# Substitutions in a minibinder against a flagellin domain

The target is a bacterial flagellin C-terminal domain-containing protein.

Target sequence: MIDTVESSIDNVSAALARLGTAAKSYEIHANFVSKLQDTLDAGVGNLVDADLAKESARLQALQTKQQLGVQALSIANQAPQAILSLFQ

Starting binder: SDEEEAKAELDELVKIVEVALKGVVKAAEKHPDVKKIEKIIKEFEADKKKVEKIDPKGDPIIKKAAEKIIANVDKFLSKLRKILKKLAQ

Folding the sequences together gives this model.
């Protein structure tokens, strides 16, 4: 019983350490999306259209991945506080 | 490849959420408290609804990851509700 609880706490601690790594990865992708948006904004009206449609689809995918990451990280960030409140 | 990288990142994220939710349920089993568990359920229900609002249009990798996160939240909320029901007896 105690070993199972300690293992669960260790698993949550390991997941939280990896969360920091995942958050950094999503920050890097967000910067790429921002640069792509700037490029599209600057090019509107003068564009070679074929490559823009392809880059627009990539931008949308990155934005959606970022949205999901933010919500998943919100869930993961709430878990340690929930655990601590239950142990008090 | 970008697709393989995105899938690996999302799979890792799904796993992080799963492990976090398992920890919460284990803590609730050991230290059951009706008011605290009710608050935790309400908070994770709100988070689930935010994930449900994300439109994955045309990206099956993102859609599948979102579905896995939602299913895991529902599974662990069900376990928390069972703890509450046992405490009410």
């Amino acid at each position: 019983m105690i070993d199972t609880v300690e293992s669960s706490i260790d698993n949550v601690s390991a997941a939280l350490a990896r969360l920091g790594t995942a958050a950094k990865s999503y920050e890097i992708h967000a910067n790429f999306v921002s640069k792509l948006q700037d490029t599209l904004d600057a090019g509107v009206g003068n564009l070679v259209d074929a490559d823009l449609a392809k880059e627009s689809a990539r931008l949308q995918a990155l934005q959606t991945k970022q949205q999901l990451g933010v919500q998943a990280l919100s869930i993961a960030n709430q878990a340690p506080q929930a655990i601590l409140s239950l142990f008090q | 490849s970008d697709e393989e990288e995105a899938k690996a990142e999302l799979d890792e994220l799904v796993k992080i959420v799963e492990v976090a939710l398992k920890g919460v349920v284990k803590a609730a089993e050991k230290h059951p408290d009706v008011k605290k568990i009710e608050k935790i359920i309400k908070e994770f229900e709100a988070d689930k609804k935010k994930v449900e609002k994300i439109d994955p249009k045309g990206d099956p990798i993102i859609k599948k990851a979102a579905e896995k996160i939602i299913a895991n939240v529902d599974k662990f909320l069900s376990k928390l509700r069972k703890i509450l029901k046992k405490l009410a007896q």

All structures here are computer models, and every effect on binding is predicted from them rather than measured.

## Step 1

Problem: How does p.Glu9Gln + p.Val17Ala + p.Ile40Val + p.Phe44Leu in the binder affect the predicted thermodynamic favourability of binding?

Solution: It falls sharply, and the starting design remains the parent. There, Glu9 forms a salt bridge with target Lys65, while Val17, Ile40 and Phe44 cover target Ala72, Ile75, Gln78, Ala82 and Leu86. Removing a charge and shrinking three hydrophobic side chains plausibly undermines both kinds of contact, but the variant cannot be placed reliably.

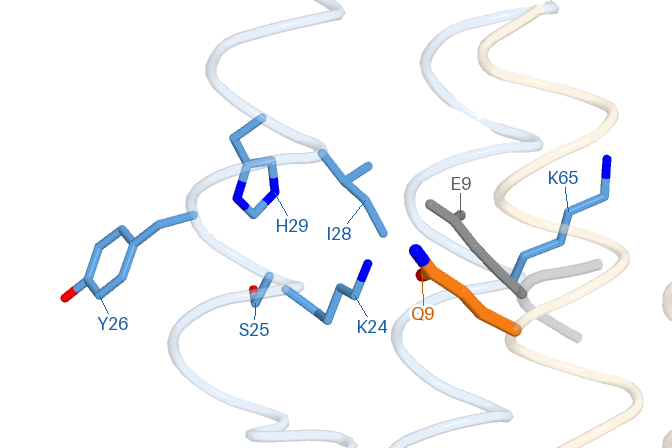
Position of p.Glu9Gln with target Tyr26, His29 and Lys65; close-ups show old side chains gray, new ones orange and target residues blue. Here and below, any dashes link polar atoms that lie close in one sampled model; the text goes by what most predictions agree on, which may be fewer bonds.

## Step 2

Problem: Does p.Leu10Met + p.Ala20Gln + p.Ala28Ile + p.Phe44Leu cost us any predicted binding?

Solution: Yes, a great deal, so the parent stays. Its Leu10 rests against target Lys65, Ala20 grazes target Val12, Ala76 and Ala79, and Ala28 brushes target Leu86. Enlarging these helix 1 alanines may crowd the interface, though no dependable pose confirms this, and Phe44 also shrinks.

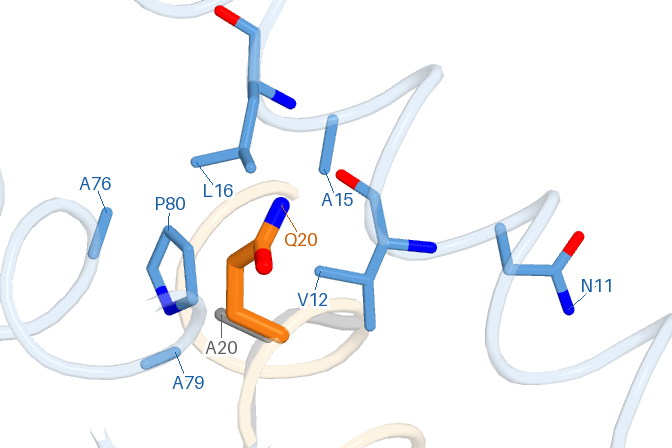
p.Ala20Gln, overlaid on the parent's pose, with target Val12, Ala76 and Ala79.

## Step 3

Problem: True or false: compared with the parent, p.Leu10Glu changes predicted binding very little.

Solution: False; it deteriorates, and we keep leucine. Leu10 packs against target Lys65, whereas glutamate only skims target Lys65 and Leu68, forming no salt bridge. Binder Val17 gains target Ile75, but binder Ala66 loses target Leu68. Covering the lysine's hydrocarbon stem seems more useful here than offering an opposite charge.

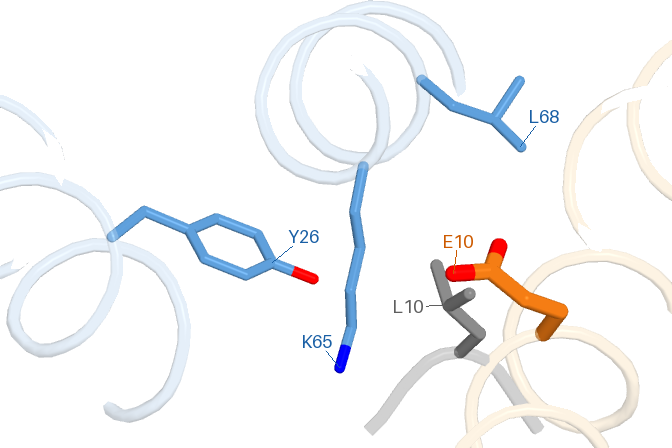
p.Leu10Glu with target Tyr26, Lys65 and Leu68.

## Step 4

Problem: What happens to binding when the binder carries p.Glu12Met + p.Asp55Thr + p.Ile62Gln?

Solution: It is predicted to weaken, so the parent stands. Methionine cannot keep Glu12's salt bridge to target Arg18, and glutamine makes Ile62's contact site on target Thr64 and Lys65 more polar. Loop residue Asp55 hardly reaches the target. With the variant's placement uncertain, these remain possible causes.

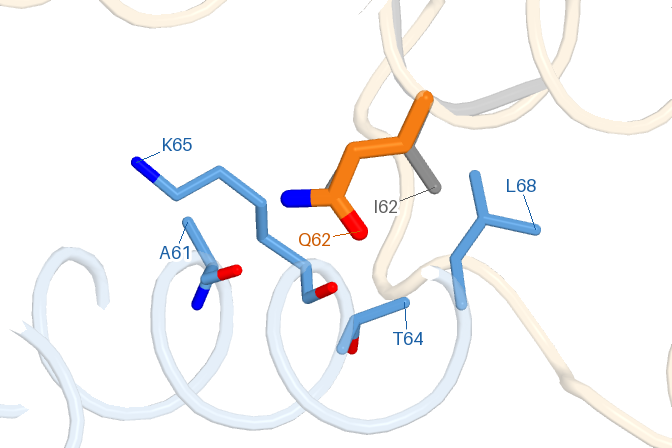
p.Ile62Gln, overlaid on the parent's pose, with target Thr64, Lys65 and Leu68.

## Step 5

Problem: How is the computed favourability of binding affected by p.Ala27Phe?

Solution: It goes down, and alanine stays. In helix 1, Ala27 nestles against target Ile83, Leu86 and Phe87. The ring reaches target Val5 and Ile9 but gives up Leu86, suggesting that bulk fits this hydrophobic patch poorly.

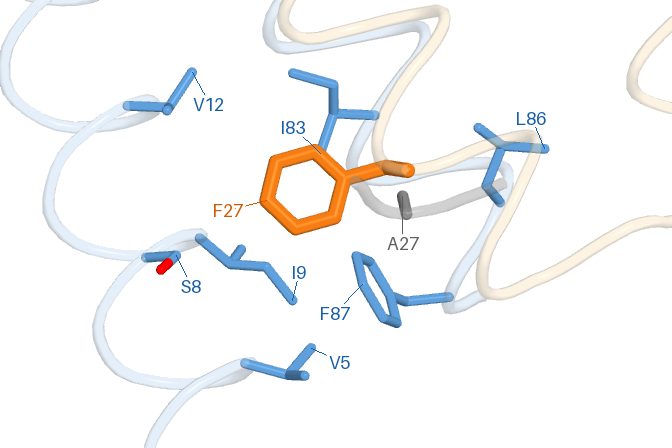
p.Ala27Phe with target Val5, Ile9, Ile83, Leu86 and Phe87.

## Step 6

Problem: Does p.Leu21Val + p.Ala27Ser + p.Val73His cost us anything in modelled binding?

Solution: No; binding roughly holds, and the parent is retained. Ser27 keeps only target Ile83, binder Phe44 loses target Ile75 and Gln78, and binder Ile40 loses target Ala82. Val21, like leucine, just grazes target Ile75, but His73 in helix 3 now packs against it, perhaps compensating.

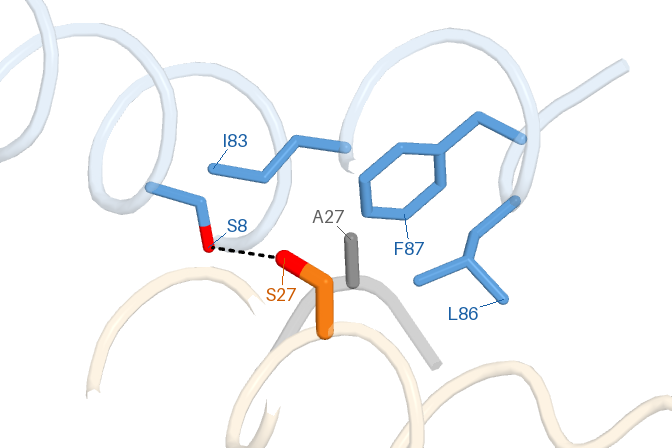
p.Ala27Ser with target Ile83, Leu86 and Phe87.

## Step 7

Problem: True or false: p.Ala27Arg leaves predicted binding nearly unchanged.

Solution: False; it declines, and the parent stays. Arginine retains alanine's partners, but binder His31 loses target Leu86 and Phe87, and binder Ile16 loses target Ala15. Since phenylalanine also hurts while serine is tolerated in combination, size looks like the constraint.

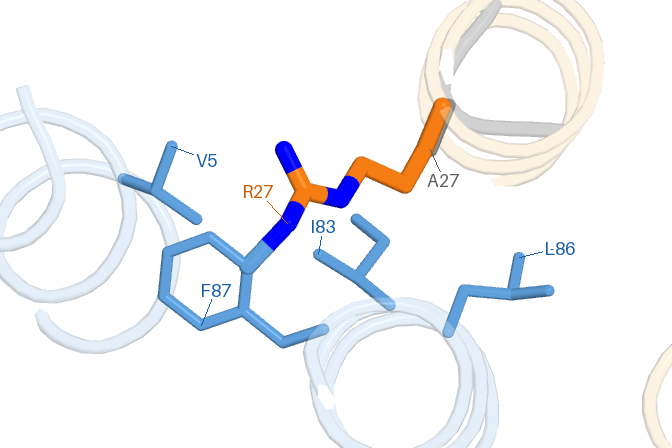
p.Ala27Arg with target Ile83, Leu86 and Phe87, the parent overlaid on the new pose.

## Step 8

Problem: What happens to binding with p.Glu9Pro + p.Leu13Ala + p.Lys36Leu + p.Lys50Leu?

Solution: It is expected to deteriorate, so nothing carries forward. No trustworthy pose emerges, leaving several suspects. Proline removes the salt bridge to target Lys65 and may distort helix 1. Alanine cannot span target Tyr26, Gly69, Ala72 and Leu73 as Leu13 does. In helix 2, Lys36 hydrogen-bonds to the backbone of target Ser85, which a leucine side chain cannot do, and Lys50 lies against polar target Gln71.

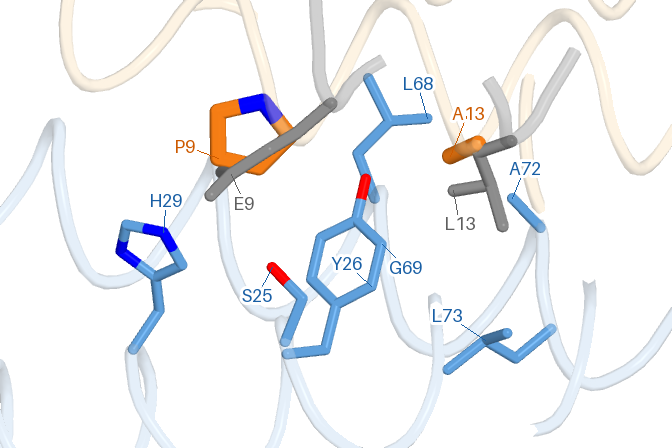
p.Leu13Ala and p.Glu9Pro with target Tyr26, Gly69, Ala72 and Leu73.

## Step 9

Problem: How does the predicted favourability of binding respond to p.Ile40Ser + p.Phe44Leu + p.Val73Met?

Solution: It drops steeply, and the parent remains. Small, polar serine seems a poor substitute for Ile40 against target Ala82 and Leu86, while Val73 has only marginal contact to lose. The variant's pose is unresolved. Every combination containing p.Phe44Leu has fared very badly, casting suspicion on it without isolating it.

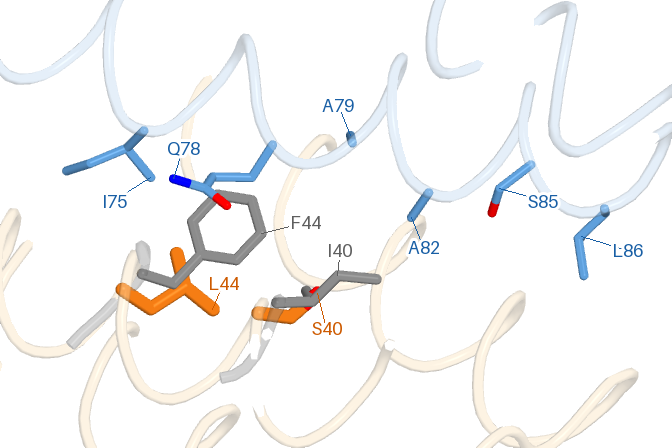
p.Phe44Leu and p.Ile40Ser with target Ile75, Gln78, Ala82 and Leu86.

## Step 10

Problem: Is there a predicted binding cost to p.Leu21Tyr + p.Lys50Ser + p.Ile62Trp + p.Ile69Phe?

Solution: Yes, a large one; we keep the parent. In helix 3, Ile62 meets target Thr64 and Lys65, and Ile69 meets target Leu68. Rings there and at position 21 may be too bulky, while serine lacks Lys50's reach toward target Gln71. Without a credible pose, this is conjecture.

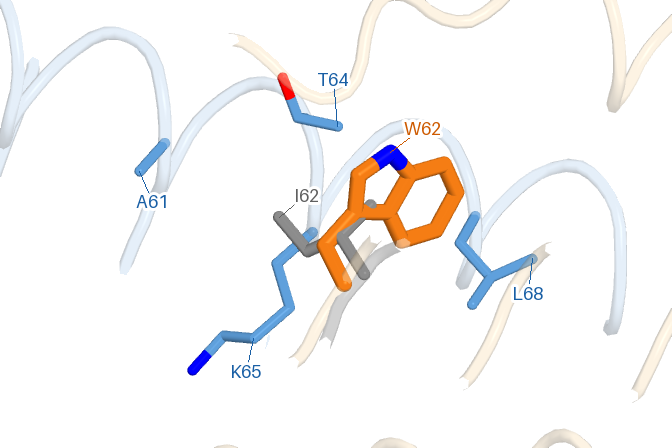
p.Ile62Trp with target Thr64, Lys65 and Leu68.

## Step 11

Problem: True or false: p.Lys30Ala + p.His31Arg + p.Phe44Tyr makes little difference to predicted binding.

Solution: False; it improves, and this variant becomes the parent. Tyr44 preserves the ring's packing on target Ile75 and Gln78 and adds hydrogen bonds to the backbone of target Ile75 and Ala79, as its hydroxyl allows. Ala30 packs against target Met1 and Phe87, where lysine only brushed the target. Arg31 keeps target Phe87, though it and Ala27 lose target Leu86. Tyrosine is an attractive explanation, but is not tested alone.

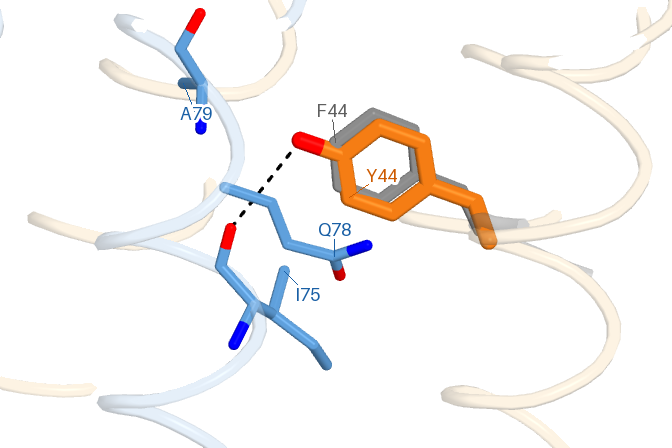
p.Phe44Tyr with target Ile75, Gln78 and Ala79.

## Step 12

Problem: What happens to binding when the new parent carries p.Val17Arg?

Solution: It is predicted to worsen, so valine stays. Val17 packs on target Ala72 and Ile75; arginine keeps Ala72 and hydrogen-bonds to its backbone, but loses Ile75. Despite some gains elsewhere, Tyr44 loses its bond to target Ile75, Leu13 leaves target Tyr26 and Ile40 leaves target Ala82. The long, charged side chain apparently unsettles the surrounding packing.

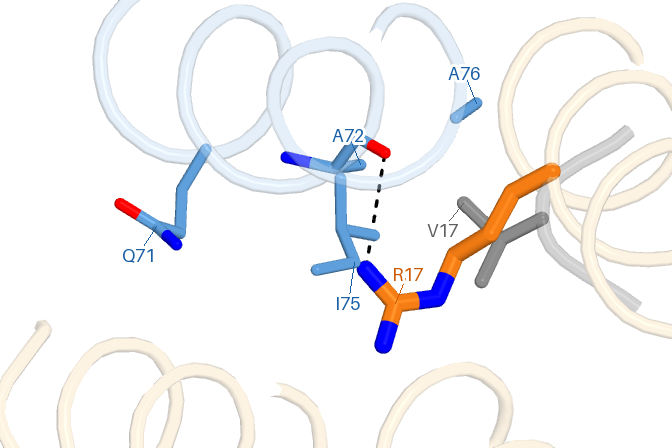
p.Val17Arg with target Gln71, Ala72, Ile75 and Ala76.

## Step 13

Problem: How is the modelled favourability of binding affected by p.Glu18Asp?

Solution: It goes up, giving us a new parent. Neither acid makes lasting target contact from this helix 1 position. Binder Leu21 and Val24 gain packing on target Ile75 and Ile83, respectively, but they also do so in step 12, so the contacts do not really explain the improvement.

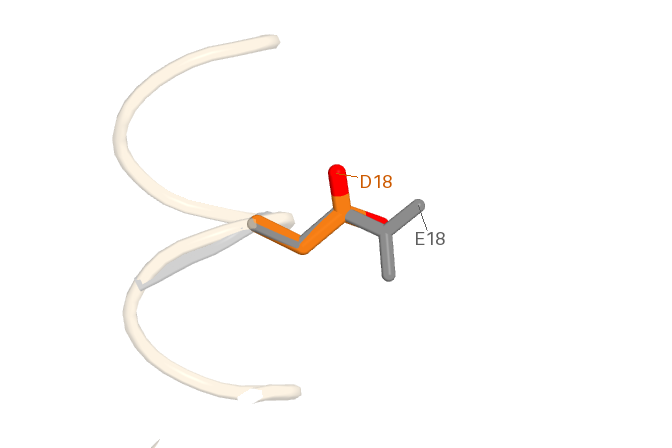
p.Glu18Asp, the parent overlaid on the new pose, with no target residue close enough to draw.

## Step 14

Problem: Does p.Ile70Val cost us any predicted binding?

Solution: No; it stays about level, and the parent is kept. Neither side chain engages the target from this helix 3 position, so losing one carbon presumably matters little.

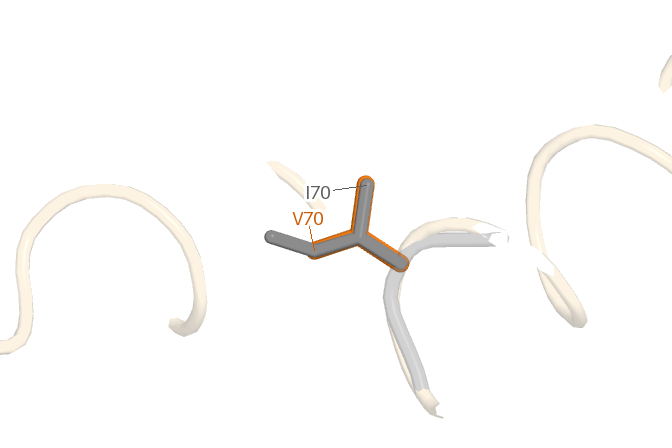
p.Ile70Val, the parent overlaid on the new pose, with no target residue nearby.

## Step 15

Problem: True or false: p.Ala6Met + p.Asp47Lys + p.Asp59Asn + p.Ala88Asp barely alters predicted binding.

Solution: False; it strengthens, and the variant becomes the parent. Met6 packs on target Ala61 and Lys65, where alanine only grazed Lys65. The longer Lys47 hydrogen-bonds to target Ser74 and lies along Ser74, Ile75 and Gln78, while binder Glu43 takes over Asp47's hydrogen bond to Gln78. Asn59 remains peripheral and Asp88 makes no stable contact. Added reach at positions 6 and 47 may help, though their contributions cannot be separated.

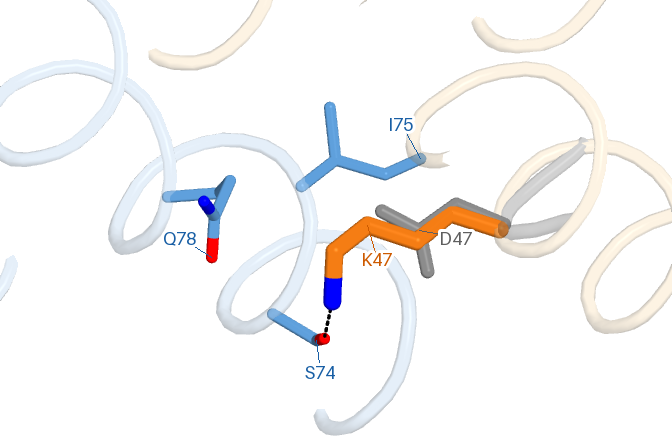
p.Asp47Lys with target Ser74, Ile75 and Gln78, the parent overlaid on the new pose.

## Step 16

Problem: What happens to binding with p.Ala46Gly + p.Lys82Ala + p.Leu84Ile?

Solution: It is expected to stay about level, so the parent stands. These positions in helices 2 and 3 have no persistent target contact before or after, consistent with their tolerance.

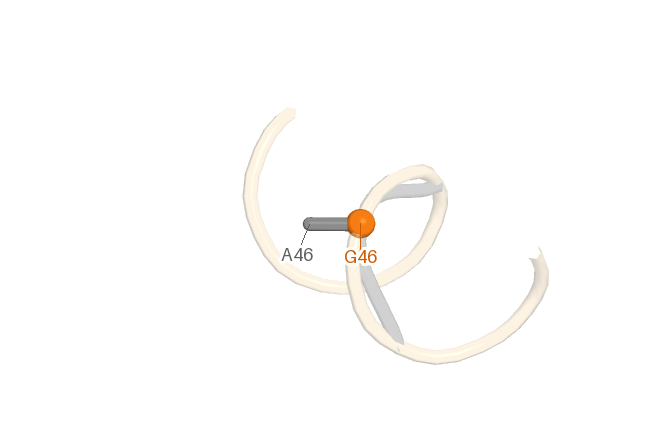
p.Ala46Gly, the parent overlaid on the new pose, with no target residue in range.

## What the predictions favor

The best design combines the substitutions of steps 11, 13 and 15. It has a confidently modelled interface and far better predicted binding than the starting design.

Final binder: SDEEEMKAELDELVKIVDVALKGVVKAAEARPDVKKIEKIIKEYEAKKKKVEKIDPKGNPIIKKAAEKIIANVDKFLSKLRKILKKLDQ

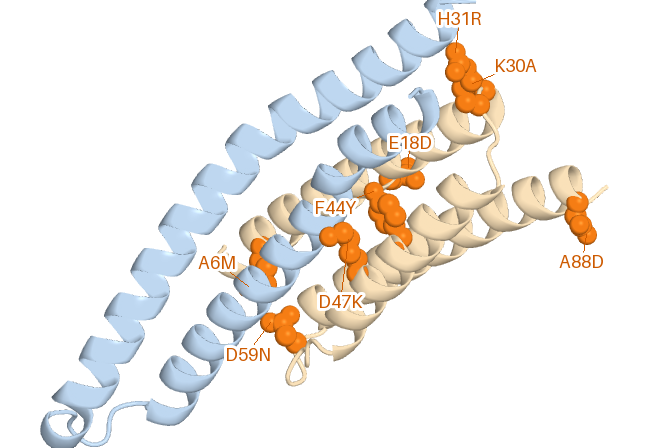
The final complex, with the target pale blue, the binder pale orange and side chains that differ from the start as orange spheres.

The predictions favor a hydrophobic binder face along the target's helical stretch from Ala61 to Phe87, carried by binder Leu10, Leu13, Val17, Val24, Ile40, Ile54, Ile62 and Ile69. Binder position 27 suits a small residue. Tyrosine at 44, methionine at 6 and lysine at 47 add contacts, although each is supported only in combination.

Polar contacts complete the modelled interface: binder Asp2, Glu9 and Glu12 pair with target Arg58, Lys65 and Arg18, respectively, while binder Lys36, Glu43 and Lys47 hydrogen-bond to target Ser85, Gln78 and Ser74.

The clearest things to avoid are glutamate at binder position 10, arginine at 17, and phenylalanine or arginine at 27. Combinations that shrink positions 13, 40 or 44, or put rings at 62 and 69, are also disfavored, with less certainty about the cause.